Design review: a minibinder against an SDR family oxidoreductase

The target is an SDR family NAD(P)-dependent oxidoreductase from Stomatobaculum longum, possibly a single domain of it.

Target sequence: MTKMPNMNADTSVSRCPAALLTGASRGIGRAIALQLAKSGYDLFLLARKEQEKLEDCAALCRATGVRVVTRLTDISDSAACAEAFSNFDRHFSALNLLVANAGISHLGLLQDMTPEDWDHMIRTDLSSCFYLSRLAIPRMLRVG

Starting binder, the initial baseline: SFPLIFDRELVKELAGMSNDELIKEIKKNIKKAIEKAGESEEEAIKYVQKALVIGIFYILQNQ

Computed backbone of the complex, before any changes:
């Protein structure tokens, strides 16, 4: 293999699929991140806080050979979501997968939730899905 | 709680649909969720998740 040209060596365009994952520092989100990395996805991992746990997850994912970018982001804040996607654009040319882990932060005893608690959780989680998806969809339809 | 998944292939498929086709897909997945609710809660949830993804796409496309 000493002289075969690499037709896929265009470094201006990512050759690996890119995934953006919220809630990646622990639990189901962390498990999904590791599985996506094993499947060959480059990753953009978001968490609200827990920087150390987020970087630990990223290190495990990088060990599979994929590129991983992390960012602390409050996805309930639409401006923070927009800033996260601006940062995404500096590292990736297109988005192949959005995994929005809505409601992870409120896993608990459902029988202890008031109707107001439920309504608040649904509005907050649904709003973050809107913020993320409206930013993600154009990047999924982009030919890059 | 459960994740919502937007993948590029699904989004490209949805982008090629008319509003009537999108509504039809939403209804189809809701119907499947109802059918599965008496058999497998896990399967019913997957159809609810898909209906939500398509619904969000529909709303965003028609803003």
């Amino acid at each position: 293999m000493t002289k075969m040209p690499n037709m896929n060596a265009d470094t201006s365009v990512s050759r690996c699929p890119a995934a953006l994952l919220t809630g990646a520092s622990r639990g189901i989100g962390r498990a999904i991140a590791l599985q996506l990395a094993k499947s060959g996805y480059d990753l953009f991992l978001l968490a609200r806080k827990e920087q150390e746990k987020l970087e630990d997850c990223a290190a495990l994912c990088r060990a599979t050979g994929v590129r991983v970018v992390t960012r602390l982001t409050d996805i309930s804040d639409s401006a923070a979501c927009a800033e996260a996607f601006s940062n995404f654009d500096r590292h990736f040319s297109a988005l192949n997968l959005l995994v929005a882990n809505a409601g992870i932060s409120h896993l608990g005893l459902l029988q202890d939730m008031t109707p107001e608690d439920w309504d608040h959780m649904i509005r907050t989680d649904l709003s973050s899905c809107f913020y993320l998806s409206r930013l993600a969809i154009p990047r999924m339809l982009r030919v890059g | 709680s459960f994740p919502l998944i937007f993948d590029r292939e699904l989004v490209k498929e949805l982008a090629g649909m008319s509003n009537d086709e999108l509504i039809k897909e939403i209804k189809k997945n809701i119907k499947k969720a109802i059918e599965k609710a008496g058999e497998s809660e896990e399967e019913a949830i997957k159809y609810v998740q898909k209906a939500l993804v398509i619904g969000i796409f529909y709303i965003l496309q028609n803003q």

Every structure and outcome here reflects how a prediction model sees the interface, and none comes from a laboratory measurement.

The first mutant makes the binder replacements S1P and F6H, and it is far inferior by the score. In the baseline, F6 sits on the binder's strand, forms a backbone hydrogen bond with target L98, and rests against target L98, S133 and M140. S1 only grazes the target. The mutant cannot be placed reliably. A polar histidine plausibly suits this mostly hydrophobic patch poorly, though the proline may contribute.

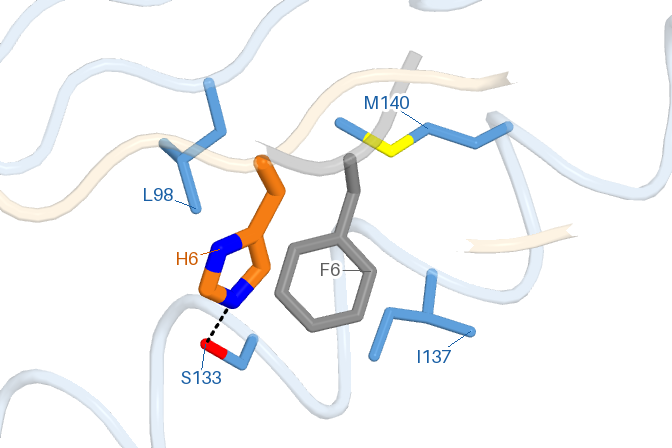
F6H beside target L98, S133, I137 and M140, with the old side chain gray, the new one orange and target residues blue. The close-ups each come from a single predicted structure, whose polar contacts are dashed; only those that persist from model to model count as bonds in the text.

Pairing R8Y in the binder's first helix with I59L in its third lowers predicted affinity. Tyrosine keeps the backbone bond to target N96, but loses arginine's packing against target M140 and its hydrogen bonds to the backbone of target M140 and R142. Position 59 only brushes target F130 with either side chain, so the losses at position 8 are the likelier cause.

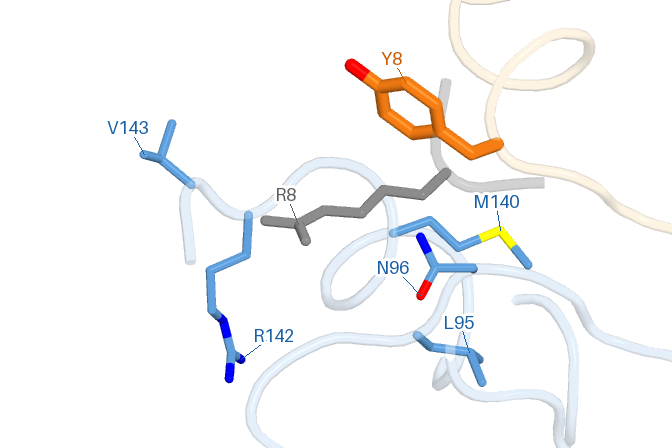
R8Y with target N96, M140, R142 and V143.

A mutant combining L4M, D7V, R8T and I56V underperforms in silico. In the baseline, L4 and R8 make backbone bonds to target A100 and N96 respectively, while D7 and I56 make only light contact. The mutant has no dependable bound structure, so its contacts are unknown and none of the four replacements can be singled out.

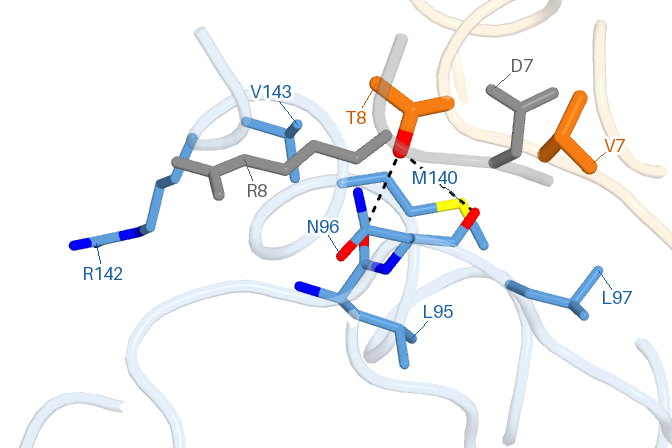
R8T and D7V near target N96, L97, M140 and R142.

Together, S1V and L4W are predicted to destabilize the complex. L4 lies on the binder's strand with its side chain against target C129, whereas S1 is peripheral. The model again fails to settle on a placement. Tryptophan may be too bulky to fit where the two backbones pair, but its effect is not separated from that of the valine.

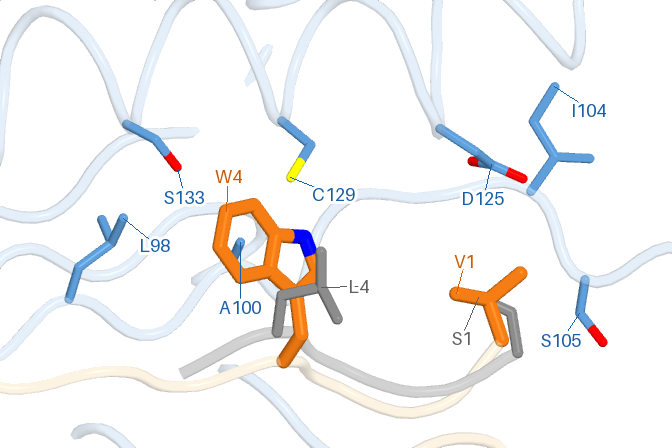
L4W and S1V with target L98, A100, I104 and C129.

With F2W, F6R, F57E and L60W, predicted affinity is much lower. F2 has no consistent partner in the baseline, but the other three form a hydrophobic surface: F6 meets target L98, S133 and M140, F57 meets target I137, and L60 meets target F130, S133 and R134. No trustworthy arrangement emerges for the mutant. Burying two charged side chains would carry a desolvation cost, which is a reasonable explanation, although the tryptophans could also interfere.

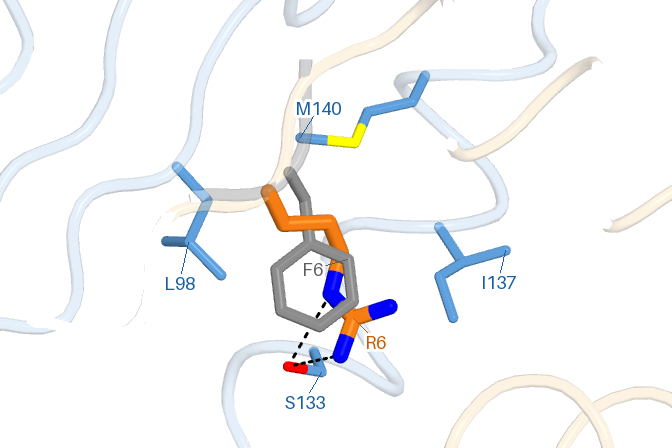
F6R among target L98, S133, I137 and M140.

The strand replacements F2L and F6L give a mutant that is inferior by the score. L6 retains the backbone bond to target L98 and the contacts with target L98 and M140, but no longer reaches target S133. L2 just skims target A100. Helix contacts also rearrange, with binder L52 and I56 gaining partners while A15 and L60 lose some. Leucine may fill the site at position 6 less fully than an aromatic ring.

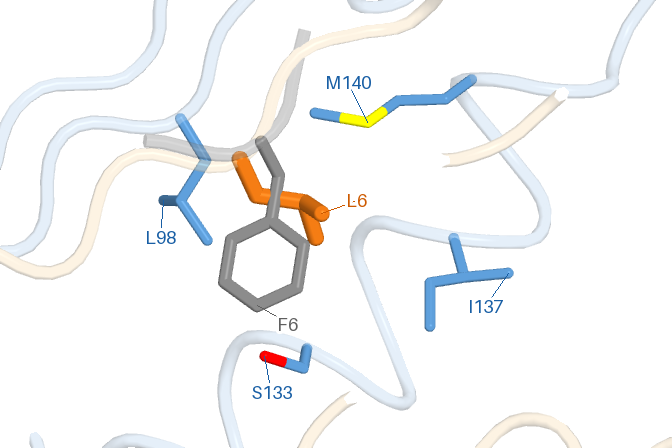
F6L with target L98, S133, I137 and M140.

The next mutant, K46E with I56V in the third helix, outperforms the baseline in silico. Where I56 only grazes target C129 and S133, V56 nestles against target F130, S133, R134 and I137. The binder shifts, bringing its F6 to target I137, its D7 to target L97 and its E41 into a hydrogen bond with the backbone of target G108, while its A15 and L60 give up some contact. Position 46 has no lasting target contact before or after. The smaller valine may let the helix seat better, though an effect of the charge reversal cannot be excluded. Both replacements enter the baseline.

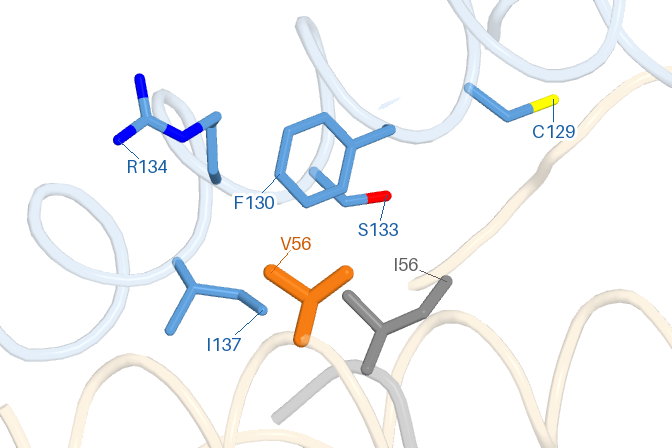
I56V with target C129, F130, S133, R134 and I137.

On its own, L52I lowers predicted affinity. Both side chains reach from the third helix to target L126 and C129, so the contacts do not explain the difference. Isoleucine branches closer to the backbone and may fit this particular helical site less comfortably.

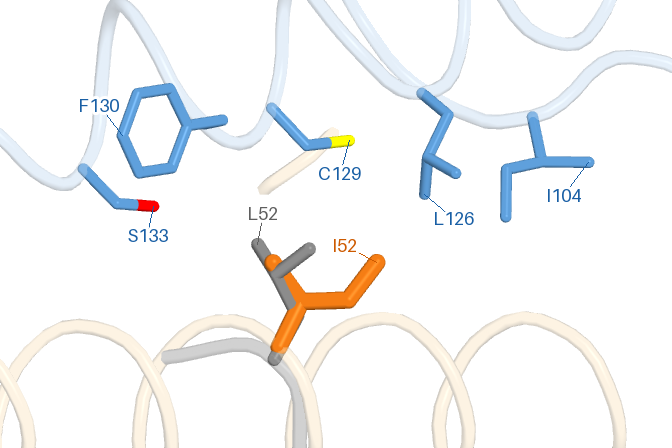
L52I near target L126, C129 and F130.

The combination of R8S, V48I, Q49Y and Q63E is predicted to stabilize the complex. Y49 preserves glutamine's hydrogen bond to the backbone of target I104 and adds packing against target I104 and C129. I48 reaches target L107, and the terminal E63 forms a salt bridge with target R134. S8 gives up arginine's bonds to target M140 and R142 but gains contact with target V143. Binder F2 also makes a new backbone bond with target I104, extending the strand pairing. Credit cannot be divided here, and all four replacements are carried forward.

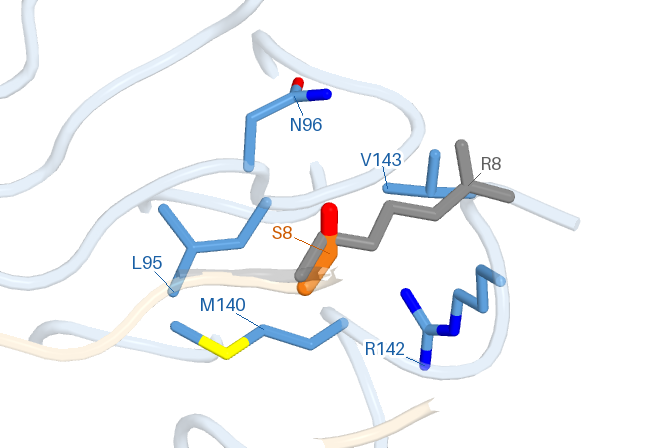
R8S beside target N96, M140, R142 and V143.

The single replacement Y49S underperforms by a wide margin in silico. Serine keeps neither tyrosine's hydrogen bond to target I104 nor its packing against target I104 and C129. Binder F2 loses its bond to target I104 as well, and binder E41 lets go of target L107. A hydroxyl on a short side chain seems insufficient: the ring probably supplies both the reach and the surface that hold this end of the interface together.

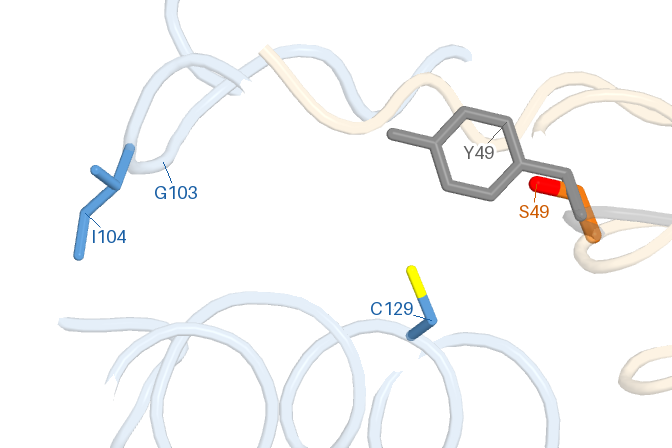
Y49S with target G103, I104 and C129.

Predicted affinity is lower for the mutant carrying Y49V and E63D. Neither new side chain engages the target consistently, so the interactions of Y49 and the salt bridge to target R134 both disappear. Binder F2 trades its bond with target I104 for contact with target D125 and L126, and binder E41 again loses target L107. Both replacements are shorter than the residues they displace, and either could account for the decline.

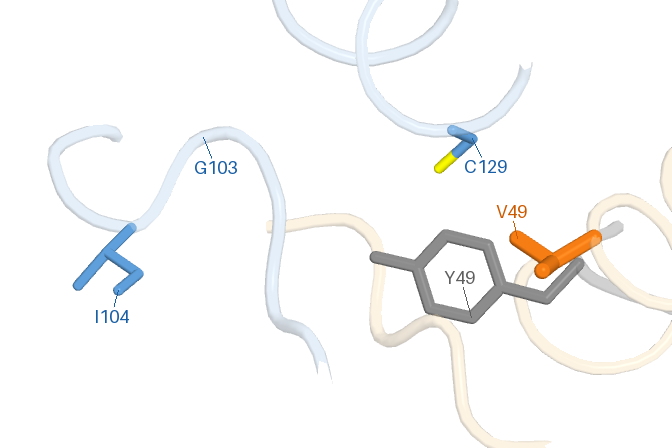
Y49V beside target G103, I104 and C129.

F6Y with I59V comes out about level with the baseline by the score. Y6 maintains the backbone bond to target L98 and still lies against target L98 and M140. It now hydrogen bonds to target S133 but loses contact with target I137, while position 59 stays off the target. The site appears to tolerate a hydroxyl on the ring when a polar partner is at hand. Neither replacement is kept.

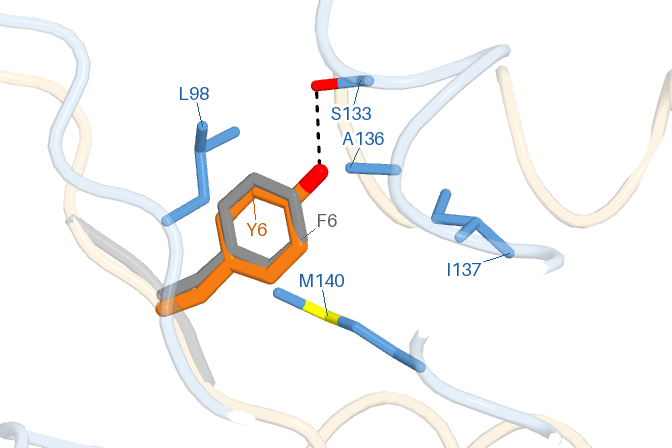
F6Y among target L98, S133, I137 and M140.

E41P, near the beginning of the third helix, leaves predicted affinity essentially unchanged. Glutamate hydrogen bonds to the backbone of target L107 and G108, whereas proline only brushes target L107. Binder F2 takes up contact with that leucine as binder I48 loses it. The glutamate's bonds may be worth little, or proline's compatibility with a helix start may offset their loss. The baseline retains E41.

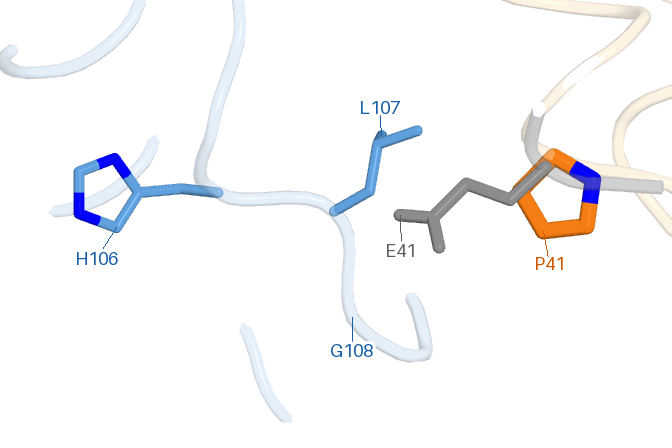
E41P next to target H106, L107 and G108.

The S8Y mutant is superior by the score and becomes the baseline. Both residues make the backbone bond to target N96 and touch target N96, M140 and V143, so the gain involves no new partner. The larger ring may simply cover that surface more fully. In the earlier R8Y mutant, tyrosine displaces arginine, comes with I59L and reaches only target N96, which suggests that its value depends on the surrounding design and on what it replaces.

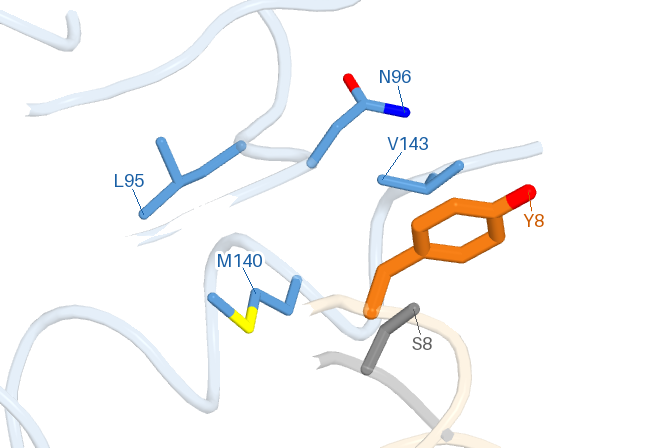
S8Y with target L95, N96, M140 and V143.

Y49D is predicted to destabilize the complex severely. Aspartate holds none of tyrosine's contacts with target I104 and C129, and the binder shifts. Its strand finds some different partners, but S1 leaves target S105 and F2 loses the backbone bond to target I104. As with serine and valine, a short side chain apparently cannot span the gap, and a negative charge is probably unwelcome beside these nonpolar residues.

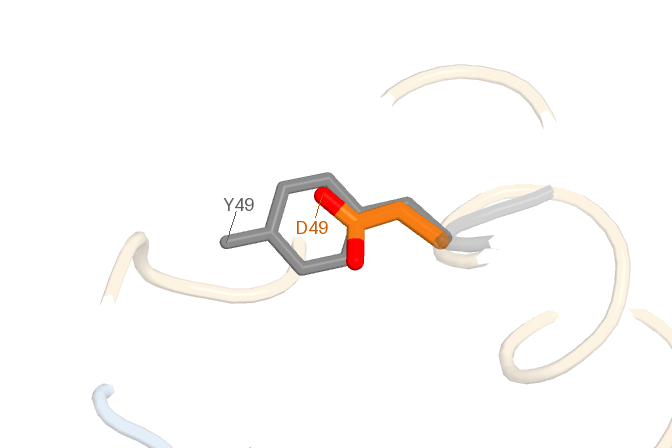
Y49D with the old binder laid onto the new pose and no target residue near enough to draw.

Y8R, I48V, Y49Q and V56I restore four starting residues, and the mutant is far inferior by the score. R8 recovers its bonds to the backbone of target M140 and R142 but loses target V143. Q49 makes only glancing contact with target I104, V48 has no regular partner, and binder L52 loses target C129. I56 touches the same residues as V56, so that set of contacts does not require valine. Given the other mutants at position 49, losing that tyrosine is probably a major cause, though it is not isolated here.

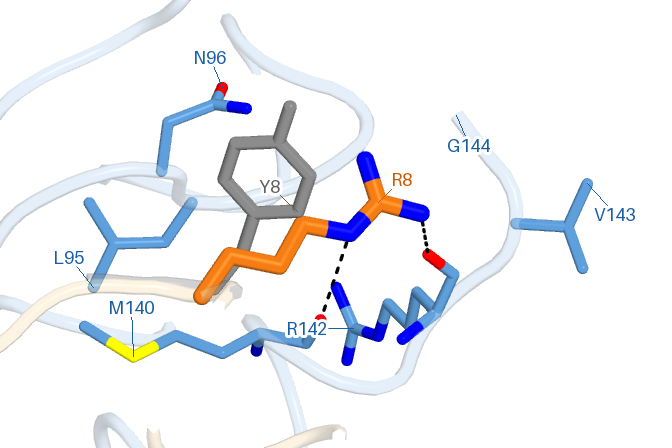
Y8R with target N96, M140, R142 and V143.

With S1L at the binder's amino terminus, predicted affinity is much lower. In this baseline, serine hydrogen bonds to the backbone of target N101 and sits against target S105. Leucine touches target N101 without that bond, and both the backbone bond from binder F2 and the packing from binder I45 to target I104 disappear. A small polar residue seems to help secure the strand's tip against this target loop. S1 is retained.

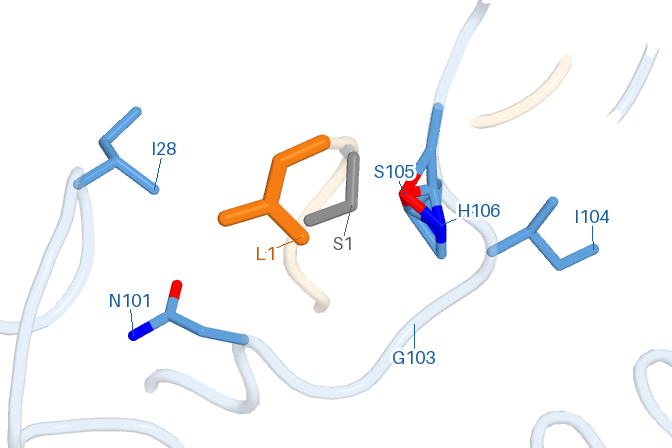
S1L near target N101, I104 and S105.

The best design overall is the baseline established by S8Y, which is far superior to the starting binder by the score. Relative to the start it carries R8Y, K46E, V48I, Q49Y, I56V and Q63E, and its interface is predicted with confidence.

Final sequence: SFPLIFDYELVKELAGMSNDELIKEIKKNIKKAIEKAGESEEEAIEYIYKALVIGVFYILQNE

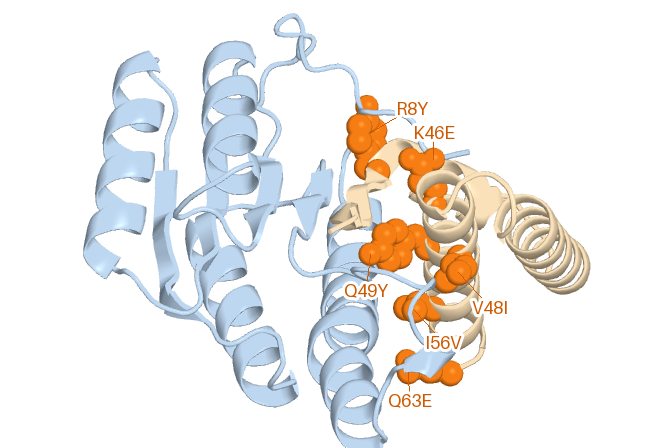
The whole final complex, with the target pale blue, the binder pale orange and side chains that differ from the start as orange spheres.

The predictions favor a binder that pairs its backbone with the target's strand and adjoining loops, with binder F2, L4, F6 and Y8 bonding to target I104, A100, L98 and N96 respectively. Along that stretch they favor a small hydrogen-bonding residue at position 1, leucine at 4, and phenylalanine or tyrosine at 6. In the final setting, tyrosine is preferred to serine at 8, beside target M140 and V143.

On the binder's third helix, the clearest predicted preference is tyrosine at 49, which combines a hydrogen bond to target I104 with packing against target I104 and C129. Leucine is preferred to isoleucine at 52. Binder V56, F57 and L60, with V11 from the first helix, provide nonpolar cover for the target helix from F130 to L141, and binder E63 offers a charge partner for target R134. Support for binder E46, I48, V56 and E63 comes only from combined replacements, while positions 41 and 59 appear to allow some variation.

The predictions argue most directly against short side chains at binder position 49, leucine at 1 and isoleucine at 52. Less directly, because other replacements accompany them, they disfavor histidine, arginine or leucine at 6, tryptophan at 4, and added charge within the binder's hydrophobic face.